Substitutions in a minibinder against a ShlB/FhaC/HecB family protein

The target was a ShlB/FhaC/HecB family hemolysin secretion/activation protein from Oceanivirga salmonicida, possibly a single domain of it.

Target sequence: MKKIIYLLLPISLYASKVDKVFYNNKETVIPLYLSSGIRKGQEYTIEQIDTLIENFNYAKGNDINVSIEPSSKEGYSNIIMTNKKKNPFYVSFSYNNHGNDFDTGIYKYTVNAGLEGVLLNEKLDISYTF

Starting binder sequence: SKKEKIEELVEETEEELEKKALKLIKKGNYKKALKVFLKLTLKLIKLVIGIIDDDEDLDVPIGDYLDDDEVDIKVKVNQ

In silico complex, binder last:
């Protein structure tokens, strides 16, 4: 049975196994594997790719696009990841003047710092309250 | 006010992170980018503590540290 709704993605219908993976013009499977669990030679779904894109782009350091193209190997496809890196770091200062952090009426000062998407889609938040 | 001084320090730190650390990320030098982030964050925290405690103005630029090729940021706290 052939599904016409994937005419724009004909390789996805026939070639659902990973051949080559490119990340920012470098051939490497590591970013794909670490972010999605998909290995070279493994069958994958479009839903896995969509989830990967969503998870990457939640992190402020990422603006990723993923393209899929036919491989020279029958039944395989190449995955092309292009991540336009943005500033992954943030710092902020907050000042609690309504006492609702434990409702004390005592002012608290917080410095927040962190990162989202330095390498891939990792997140770290550090805060210090005075 | 202390709040305004701290907000200026935060903004300057964020600008320095964008200028220095993002460039290192784009070059693939993630270790140095993380070092810059940590040094600037620790410096910010120390300066904020000084402002809250009414300590003397530390005339030390926030971007001034070990590496000679780093971009200078000057932070002044008006008393």
């Amino acid at each position: 049975m052939k599904k016409i709704i994937y005419l724009l993605l004909p390789i996805s219908l026939y070639a659902s196994k990973v051949d080559k993976v490119f990340y920012n013009n470098k051939e490497t499977v590591i970013p794909l594997y670490l972010s999605s669990g998909i290995r070279k030679g493994q069958e994958y779904t479009i839903e896995q790719i969509d989830t990967l894109i969503e998870n990457f782009n939640y992190a402020k350091g990422n603006d990723i696009n993923v393209s899929i193209e036919p491989s020279s190997k029958e039944g395989y496809s190449n995955i092309i990841m292009t991540n336009k890196k943005k500033n992954p770091f943030y710092v902020s200062f907050s000042y609690n003047n309504h006492g609702n952090d434990f409702d004390t009426g005592i002012y608290k000062y917080t410095v927040n710092a962190g990162l989202e998407g330095v390498l891939l889609n990792e997140k770290l938040d550090i805060s210090y309250t005075f | 006010s202390k709040k305004e001084k701290i907000e200026e320090l935060v903004e300057e730190t964020e600008e320095e992170l964008e200028k220095k650390a993002l460039k290192l990320i784009k070059k693939g030098n993630y270790k140095k980018a993380l070092k810059v982030f940590l040094k600037l964050t620790l410096k910010l925290i120390k300066l904020v503590i000084g402002i809250i405690d009414d300590d003397e103005d530390l005339d030390v630029p926030i971007g001034d540290y070990l590496d000679d090729d780093e971009v200078d940021i000057k932070v002044k706290v008006n008393q």

All structures and binding effects below came from computation, not from measurement.

Design 1. The starting binder, as the first reference, received L17I, E18N, L47N and V60I. In its first helix, L17 had rested against target F89 and E18 had grazed target N87; L47 and V60 had no lasting target contact. The bottom line was poorer predicted binding. I17 kept F89 and N18 hydrogen-bonded to N87, but the pose shifted. The binder gained contacts with target F93 and I126, while its T13, L22 and I25 lost target V91, K86 and K85, respectively. Those losses may have outweighed the gains.

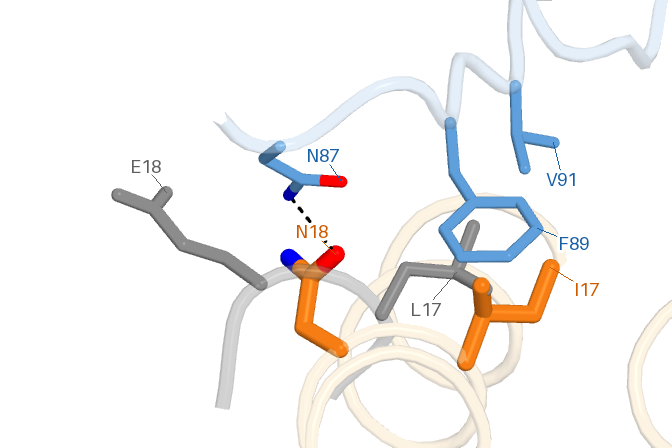
L17I and E18N near target N87, F89 and V91, with old side chains gray, new ones orange and target residues blue. Dashes in these pictures mark polar contacts in a single prediction; the text follows the consensus of the predictions, so the two can differ.

Design 2. The substitutions were E18K, L34F, T41K and I49V. E18 had brushed target N87; in the second helix, L34 had brushed target L115, T41 had met A113 and I49 had met F130. Predicted binding went down sharply, and no reliable pose emerged. A charged lysine facing the nonpolar A113 was one plausible cause, though it was not tested alone.

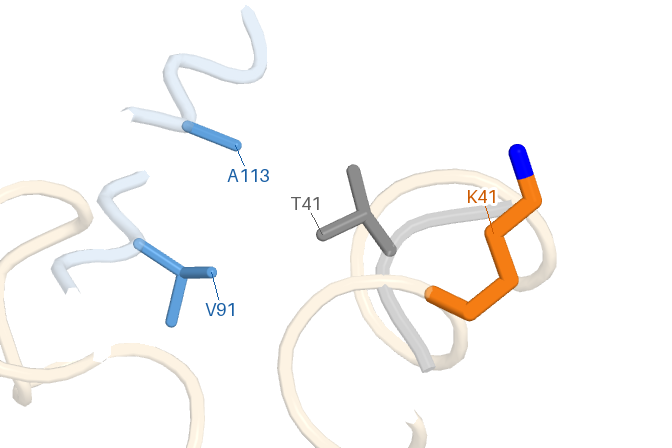
T41K with target V91 and A113, overlaid on the reference pose.

Design 3. This combined V10A, E14R, F37L and I45M. V10 and E14 had lain against target V91, F37 against target F89, A113, G114 and L115, and I45 against target V111 and Y128. The computed binding call was much weakened relative to the reference. The binder could not be placed with confidence. Shrinking both V10 and F37 may have left gaps in the hydrophobic contact.

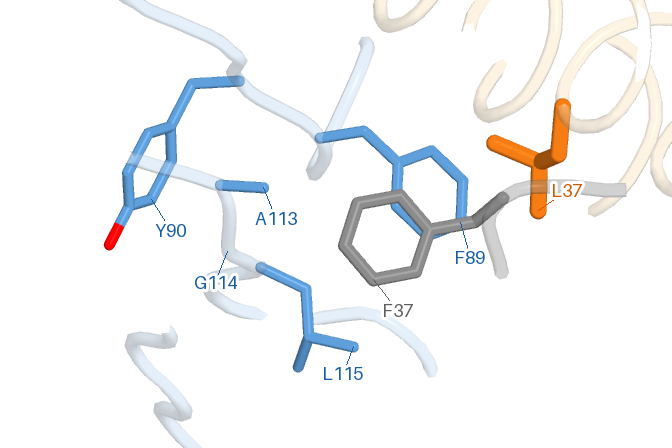
F37L with target F89, A113, G114 and L115, overlaid on the reference pose.

Design 4. I6F, V10T, L22I and F37Y were introduced. I6 had touched target F93, V10 target V91, L22 target K86 and N87, and F37 the target patch around G114. The set was predicted to make the binder bind far worse, with no dependable bound arrangement. T10 and Y37 each added a hydroxyl at a largely nonpolar contact, which could have been costly without a hydrogen-bond partner.

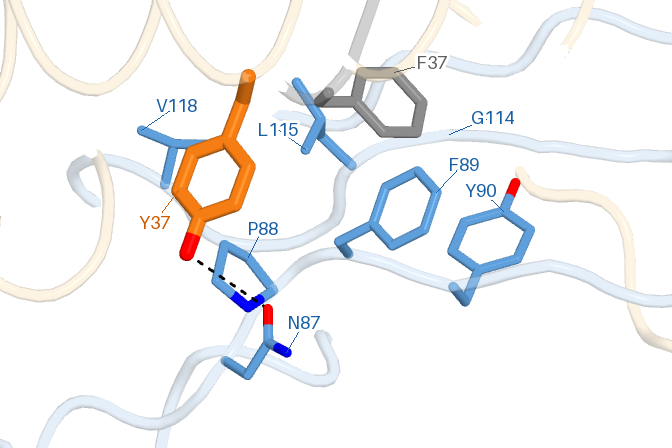
F37Y with target F89, G114, L115 and neighboring residues.

Design 5. E18T alone replaced the glutamate that had just reached target N87. Binding-wise, the variant was predicted to be impaired. T18 hydrogen-bonded to N87, the pose moved, and the same contacts with target V91, K86 and K85 disappeared as in design 1. The parallel suggested that a short polar residue here gained its bond at the expense of packing elsewhere along the first helix.

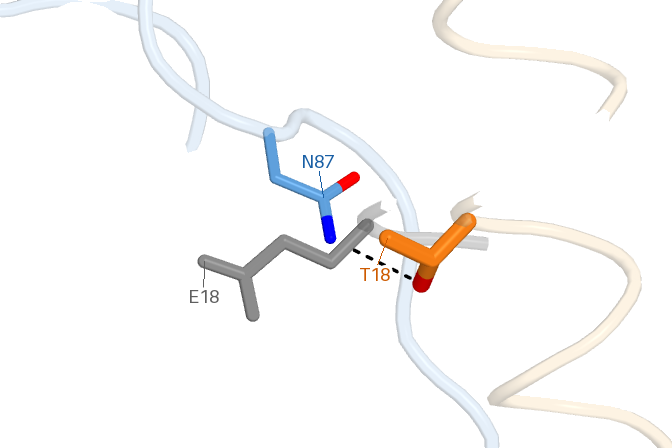
E18T beside target N87.

Design 6. I45Q changed the second-helix isoleucine that had sat against target V111 and Y128. What it did in the model was greatly reduce binding, leaving no trustworthy pose. A polar amide was probably a poor replacement for a branched hydrocarbon between valine and an aromatic ring.

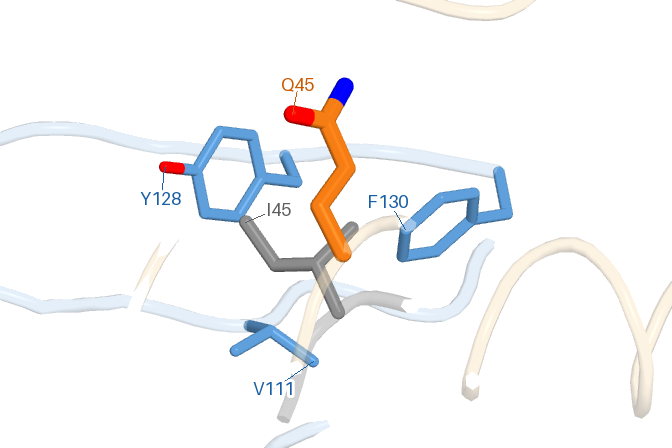
I45Q with target V111, Y128 and F130.

Design 7. F37K replaced the ring that had covered target F89, A113, G114 and L115. The bottom line was far poorer predicted binding, and the pose was unresolved. Glycine and alanine leave a shallow space that a flat ring can fill. Lysine likely gave up that fit while bringing a charge into nonpolar surroundings.

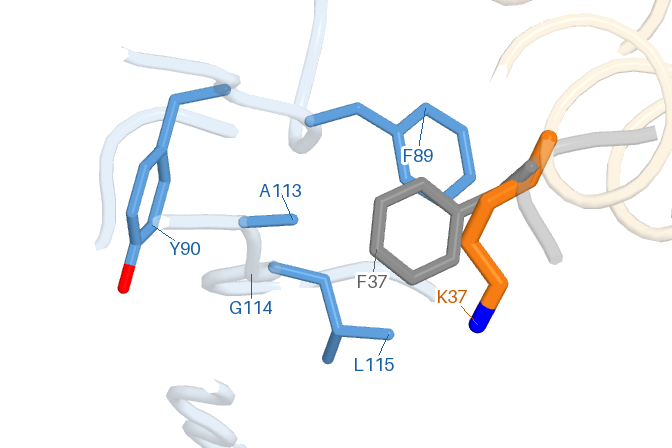
F37K with target F89, A113, G114 and L115, overlaid on the reference pose.

Design 8. The substitutions were L17V, E18N, Y30M and I49V. L17 had contacted target F89, E18 had skimmed target N87, Y30 had lain against target V118 and L119, and I49 had met target F130. Computed binding went down steeply, without a credible pose. Trimming side chains at several hydrophobic contacts may have thinned the interface, but the individual effects could not be separated.

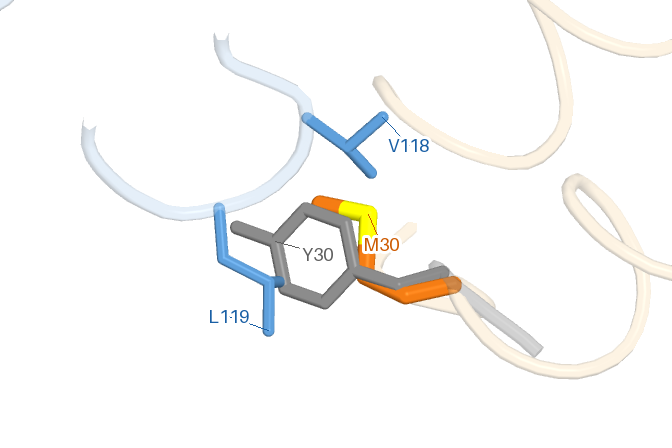
Y30M with target V118 and L119.

Design 9. V48I lengthened a second-helix residue that had touched target V111 and F130. The predicted binding call was improved relative to the reference. The pose shifted, and I48 contacted target F93 instead. The extra carbon plausibly let the helix settle differently against this aromatic region while keeping the contact nonpolar. This design became the reference, carrying V48I forward.

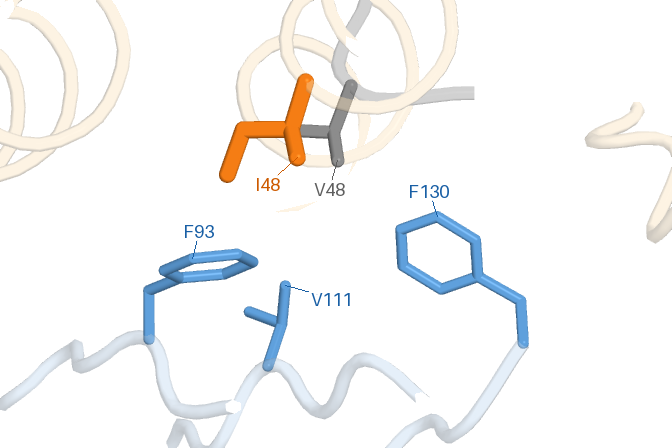
V48I with target F93, V111 and F130.

Design 10. K2W, K3R, E14A and L22A all fell in the first helix. In the reference, K2 had formed a salt bridge with target D103, K3 had leaned on target F102, E14 on V91, and L22 on K86 and N87. Together they were predicted to make the binder bind far worse, and its position became uncertain. Losing the salt bridge and cutting two contacting side chains to alanine could each have contributed.

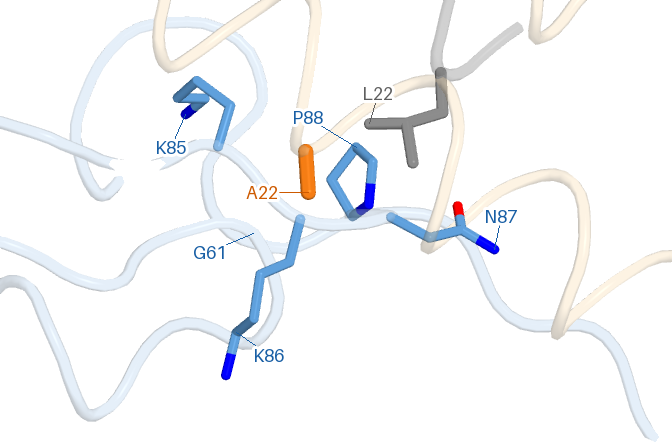
L22A with target K85, K86, N87 and P88, overlaid on the reference pose.

Design 11. This carried L17W, I25W, F37V and V75I. L17 had met target F89; I25 had nestled among target K85, P88, F89 and V118; and F37 had covered target F89, A113 and G114. Loop residue V75 had no persistent target contact. Binding-wise, the variant was modelled as severely impaired, with no convincing pose. Two tryptophans may have crowded the area around F89, while valine could have underfilled the space left by F37.

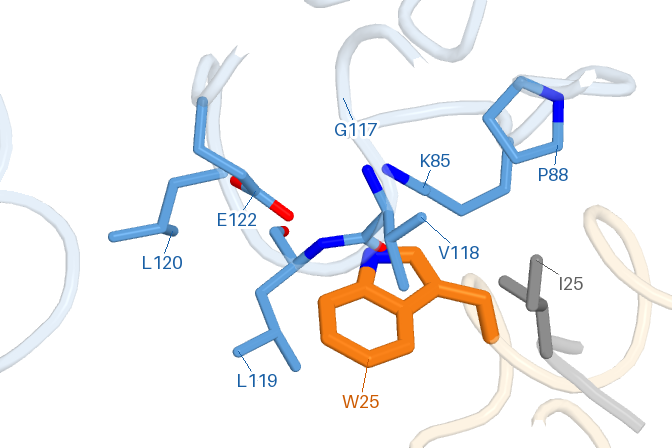
I25W with target K85, P88, V118 and L119, overlaid on the reference pose.

Design 12. The substitutions were L17F, A21I, I25W and V75Y. L17, A21 and I25 had all touched target F89 from successive helical turns, whereas V75 had made no regular target contact. Their computed effect was to reduce binding greatly, and no pose could be trusted. Enlarging all three residues facing F89 probably held the helix away from the target, even though the new side chains were hydrophobic.

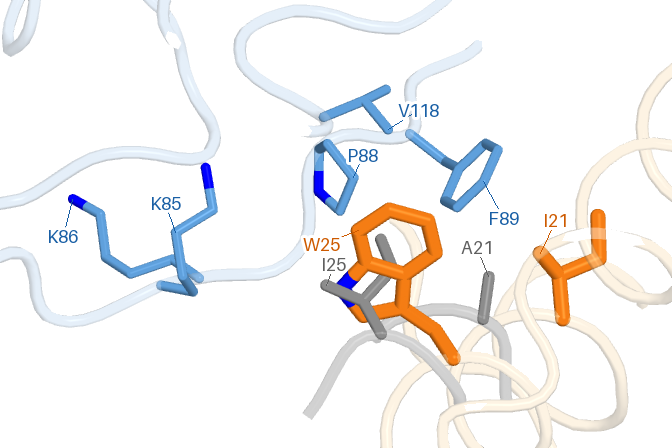
I25W and A21I with target K85, P88, F89 and V118.

Design 13. L34T altered a second-helix leucine that had only lightly touched target L115 and V118. The bottom line was much poorer predicted binding. T34 made similarly faint contacts, with target F89 and V118. So small a contact change did not explain so large a drop.

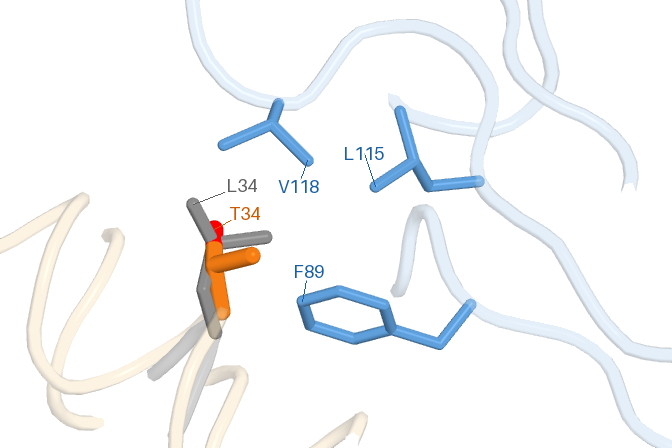
L34T with target F89, L115 and V118.

Design 14. V10G removed the side chain that had rested on target V91. Predicted binding went down sharply, and the model found no reliable placement. Glycine offers no side chain for packing and tends to destabilize helices, so both effects may have mattered. The earlier designs with alanine or threonine here had also lost their pose, though alongside other substitutions.

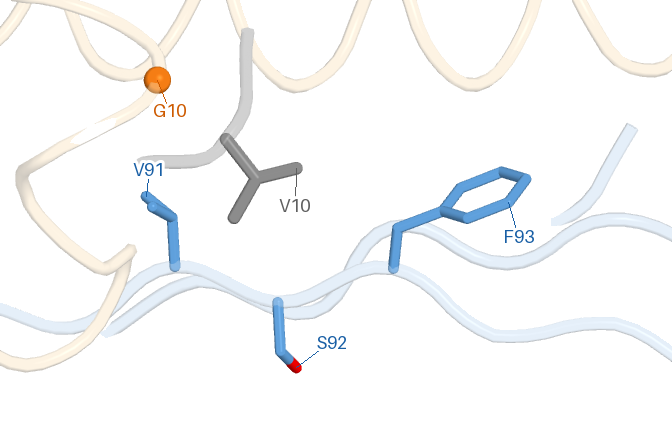
V10G with target V91, S92 and F93, overlaid on the reference pose.

Design 15. L17I, L22Y, L34T and I49E were combined. L17 had touched target F89, L22 target K86 and N87, and I49 target F130, while L34 had grazed target L115 and V118. The computed binding call was improved relative to the reference. I17 reached both F89 and target V91, Y22 kept K86 and N87, and T34 remained peripheral. E49 stayed against F130 and added a hydrogen bond to target Y128. Elsewhere, binder I6 gained target Y109, and E7 and V10 gained target F93; V10 and T13 lost V91, and I25 lost V118. Glutamate may have suited position 49 because its carbon chain could meet one ring while its carboxylate bonded to the other's hydroxyl. No single substitution could be credited, and L34T had been strongly unfavorable alone, so context evidently mattered. All four were carried into the new reference.

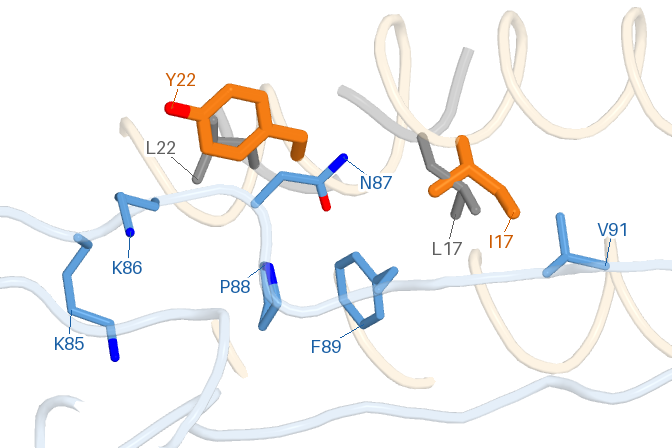
L22Y and L17I with target K86, N87, F89 and V91.

Design 16. V77I changed a loop residue that had brushed target K123 and L124. It was predicted to make the binder bind about the same. I77 had no sustained target contact, suggesting that the original light touch had contributed little. The reference kept V77.

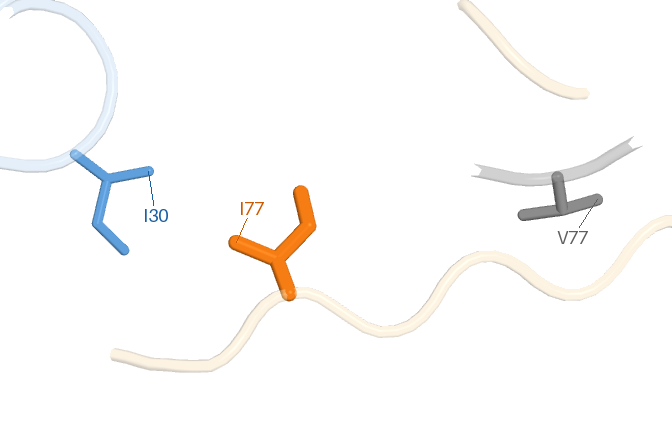
V77I with target I30, showing the old binder overlaid on the new pose.

Design 17. The substitutions were I6V, I45Y, I48F and V71P. I6 had met target F93 and Y109, I45 target Y128 and F130, I48 target F130, and loop residue V71 target Y128. Binding-wise, the variant was predicted to be heavily impaired, and its pose was undetermined. Two added rings may have overcrowded the area around F130, and proline could have distorted the loop.

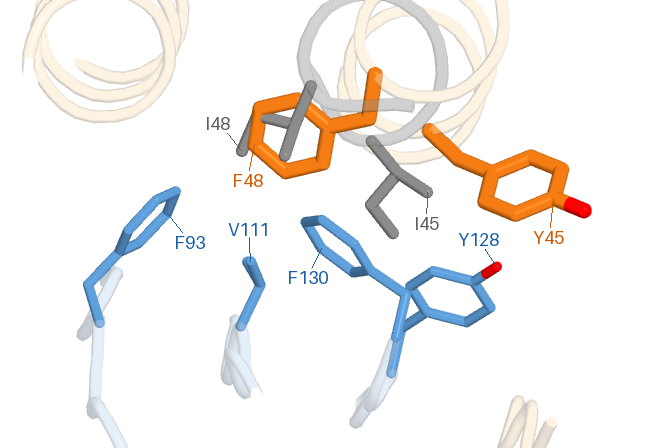
I45Y and I48F with target F93, V111, Y128 and F130.

Design 18. This introduced Y22D, I25S, L40Q and I48V. Y22 had lain against target K86 and N87, I25 against target P88 and F89, and I48 against target F130; L40 had no stable target contact. The predicted effect was to reduce binding. D22 kept only N87, S25 kept only F89, and V48 touched target V111 and F130. Binder V10 traded target F93 for V91, T13 regained V91 and K26 reached K86, but the hydrogen bond from E49 to target Y128 was lost. The smaller polar residues at 22 and 25, and the reversal of V48I, were all plausible contributors.

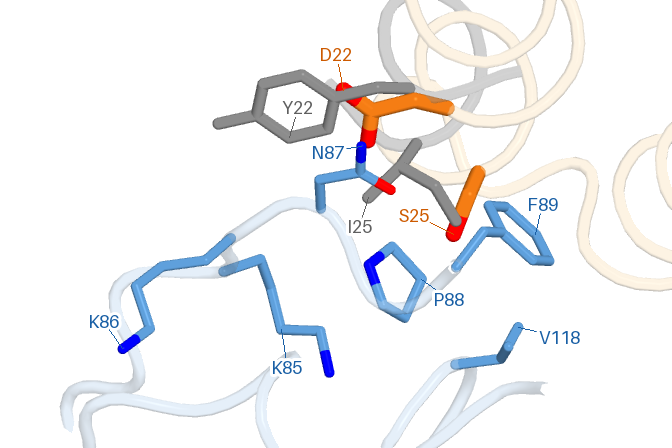
Y22D and I25S with target K86, N87, P88 and F89.

The best binder overall was design 15, carrying L17I, L22Y, L34T, V48I and I49E. It was predicted to bind far better than the start, with a confidently modelled interface.

Final binder sequence: SKKEKIEELVEETEEEIEKKAYKLIKKGNYKKATKVFLKLTLKLIKLIEGIIDDDEDLDVPIGDYLDDDEVDIKVKVNQ

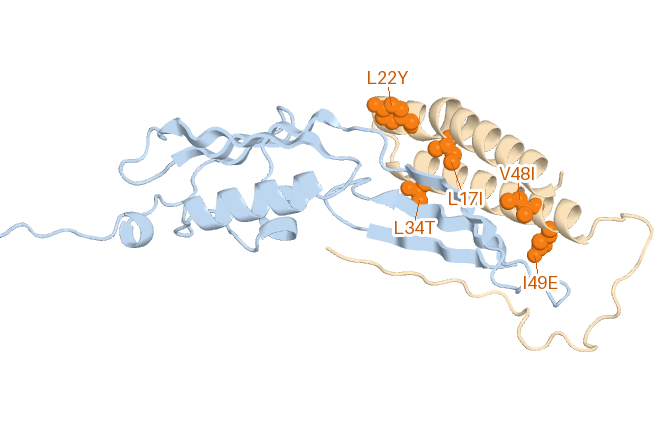
The final complex, with the target pale blue, the binder pale orange and side chains that differ from the start as orange spheres.

The predictions favored two binder helices covering the target's largely nonpolar strands with closely sized side chains. On the first, I6 and V10 met target F93, while I17, a small A21 and I25 lined target F89, and Y22 lay along target K86 and N87. On the second, the favored pattern was aromatic Y30 against target V118 and L119, phenylalanine at 37 over target F89, A113 and G114, and isoleucines at 45, 48 and 52 around target F130. Position 49 accommodated a glutamate bonded to target Y128. In the binder's loop, V71 and V75 met target Y128 and L124, and N78 made a backbone hydrogen bond with target K123.

Single substitutions argued against lysine at 37, glutamine at 45, glycine at 10 and threonine at 18; threonine at 34 was favorable only as part of a combination. Combined substitutions, less conclusively, argued against crowding target F89 or F130 with large rings, or trimming several hydrophobic contacts at once.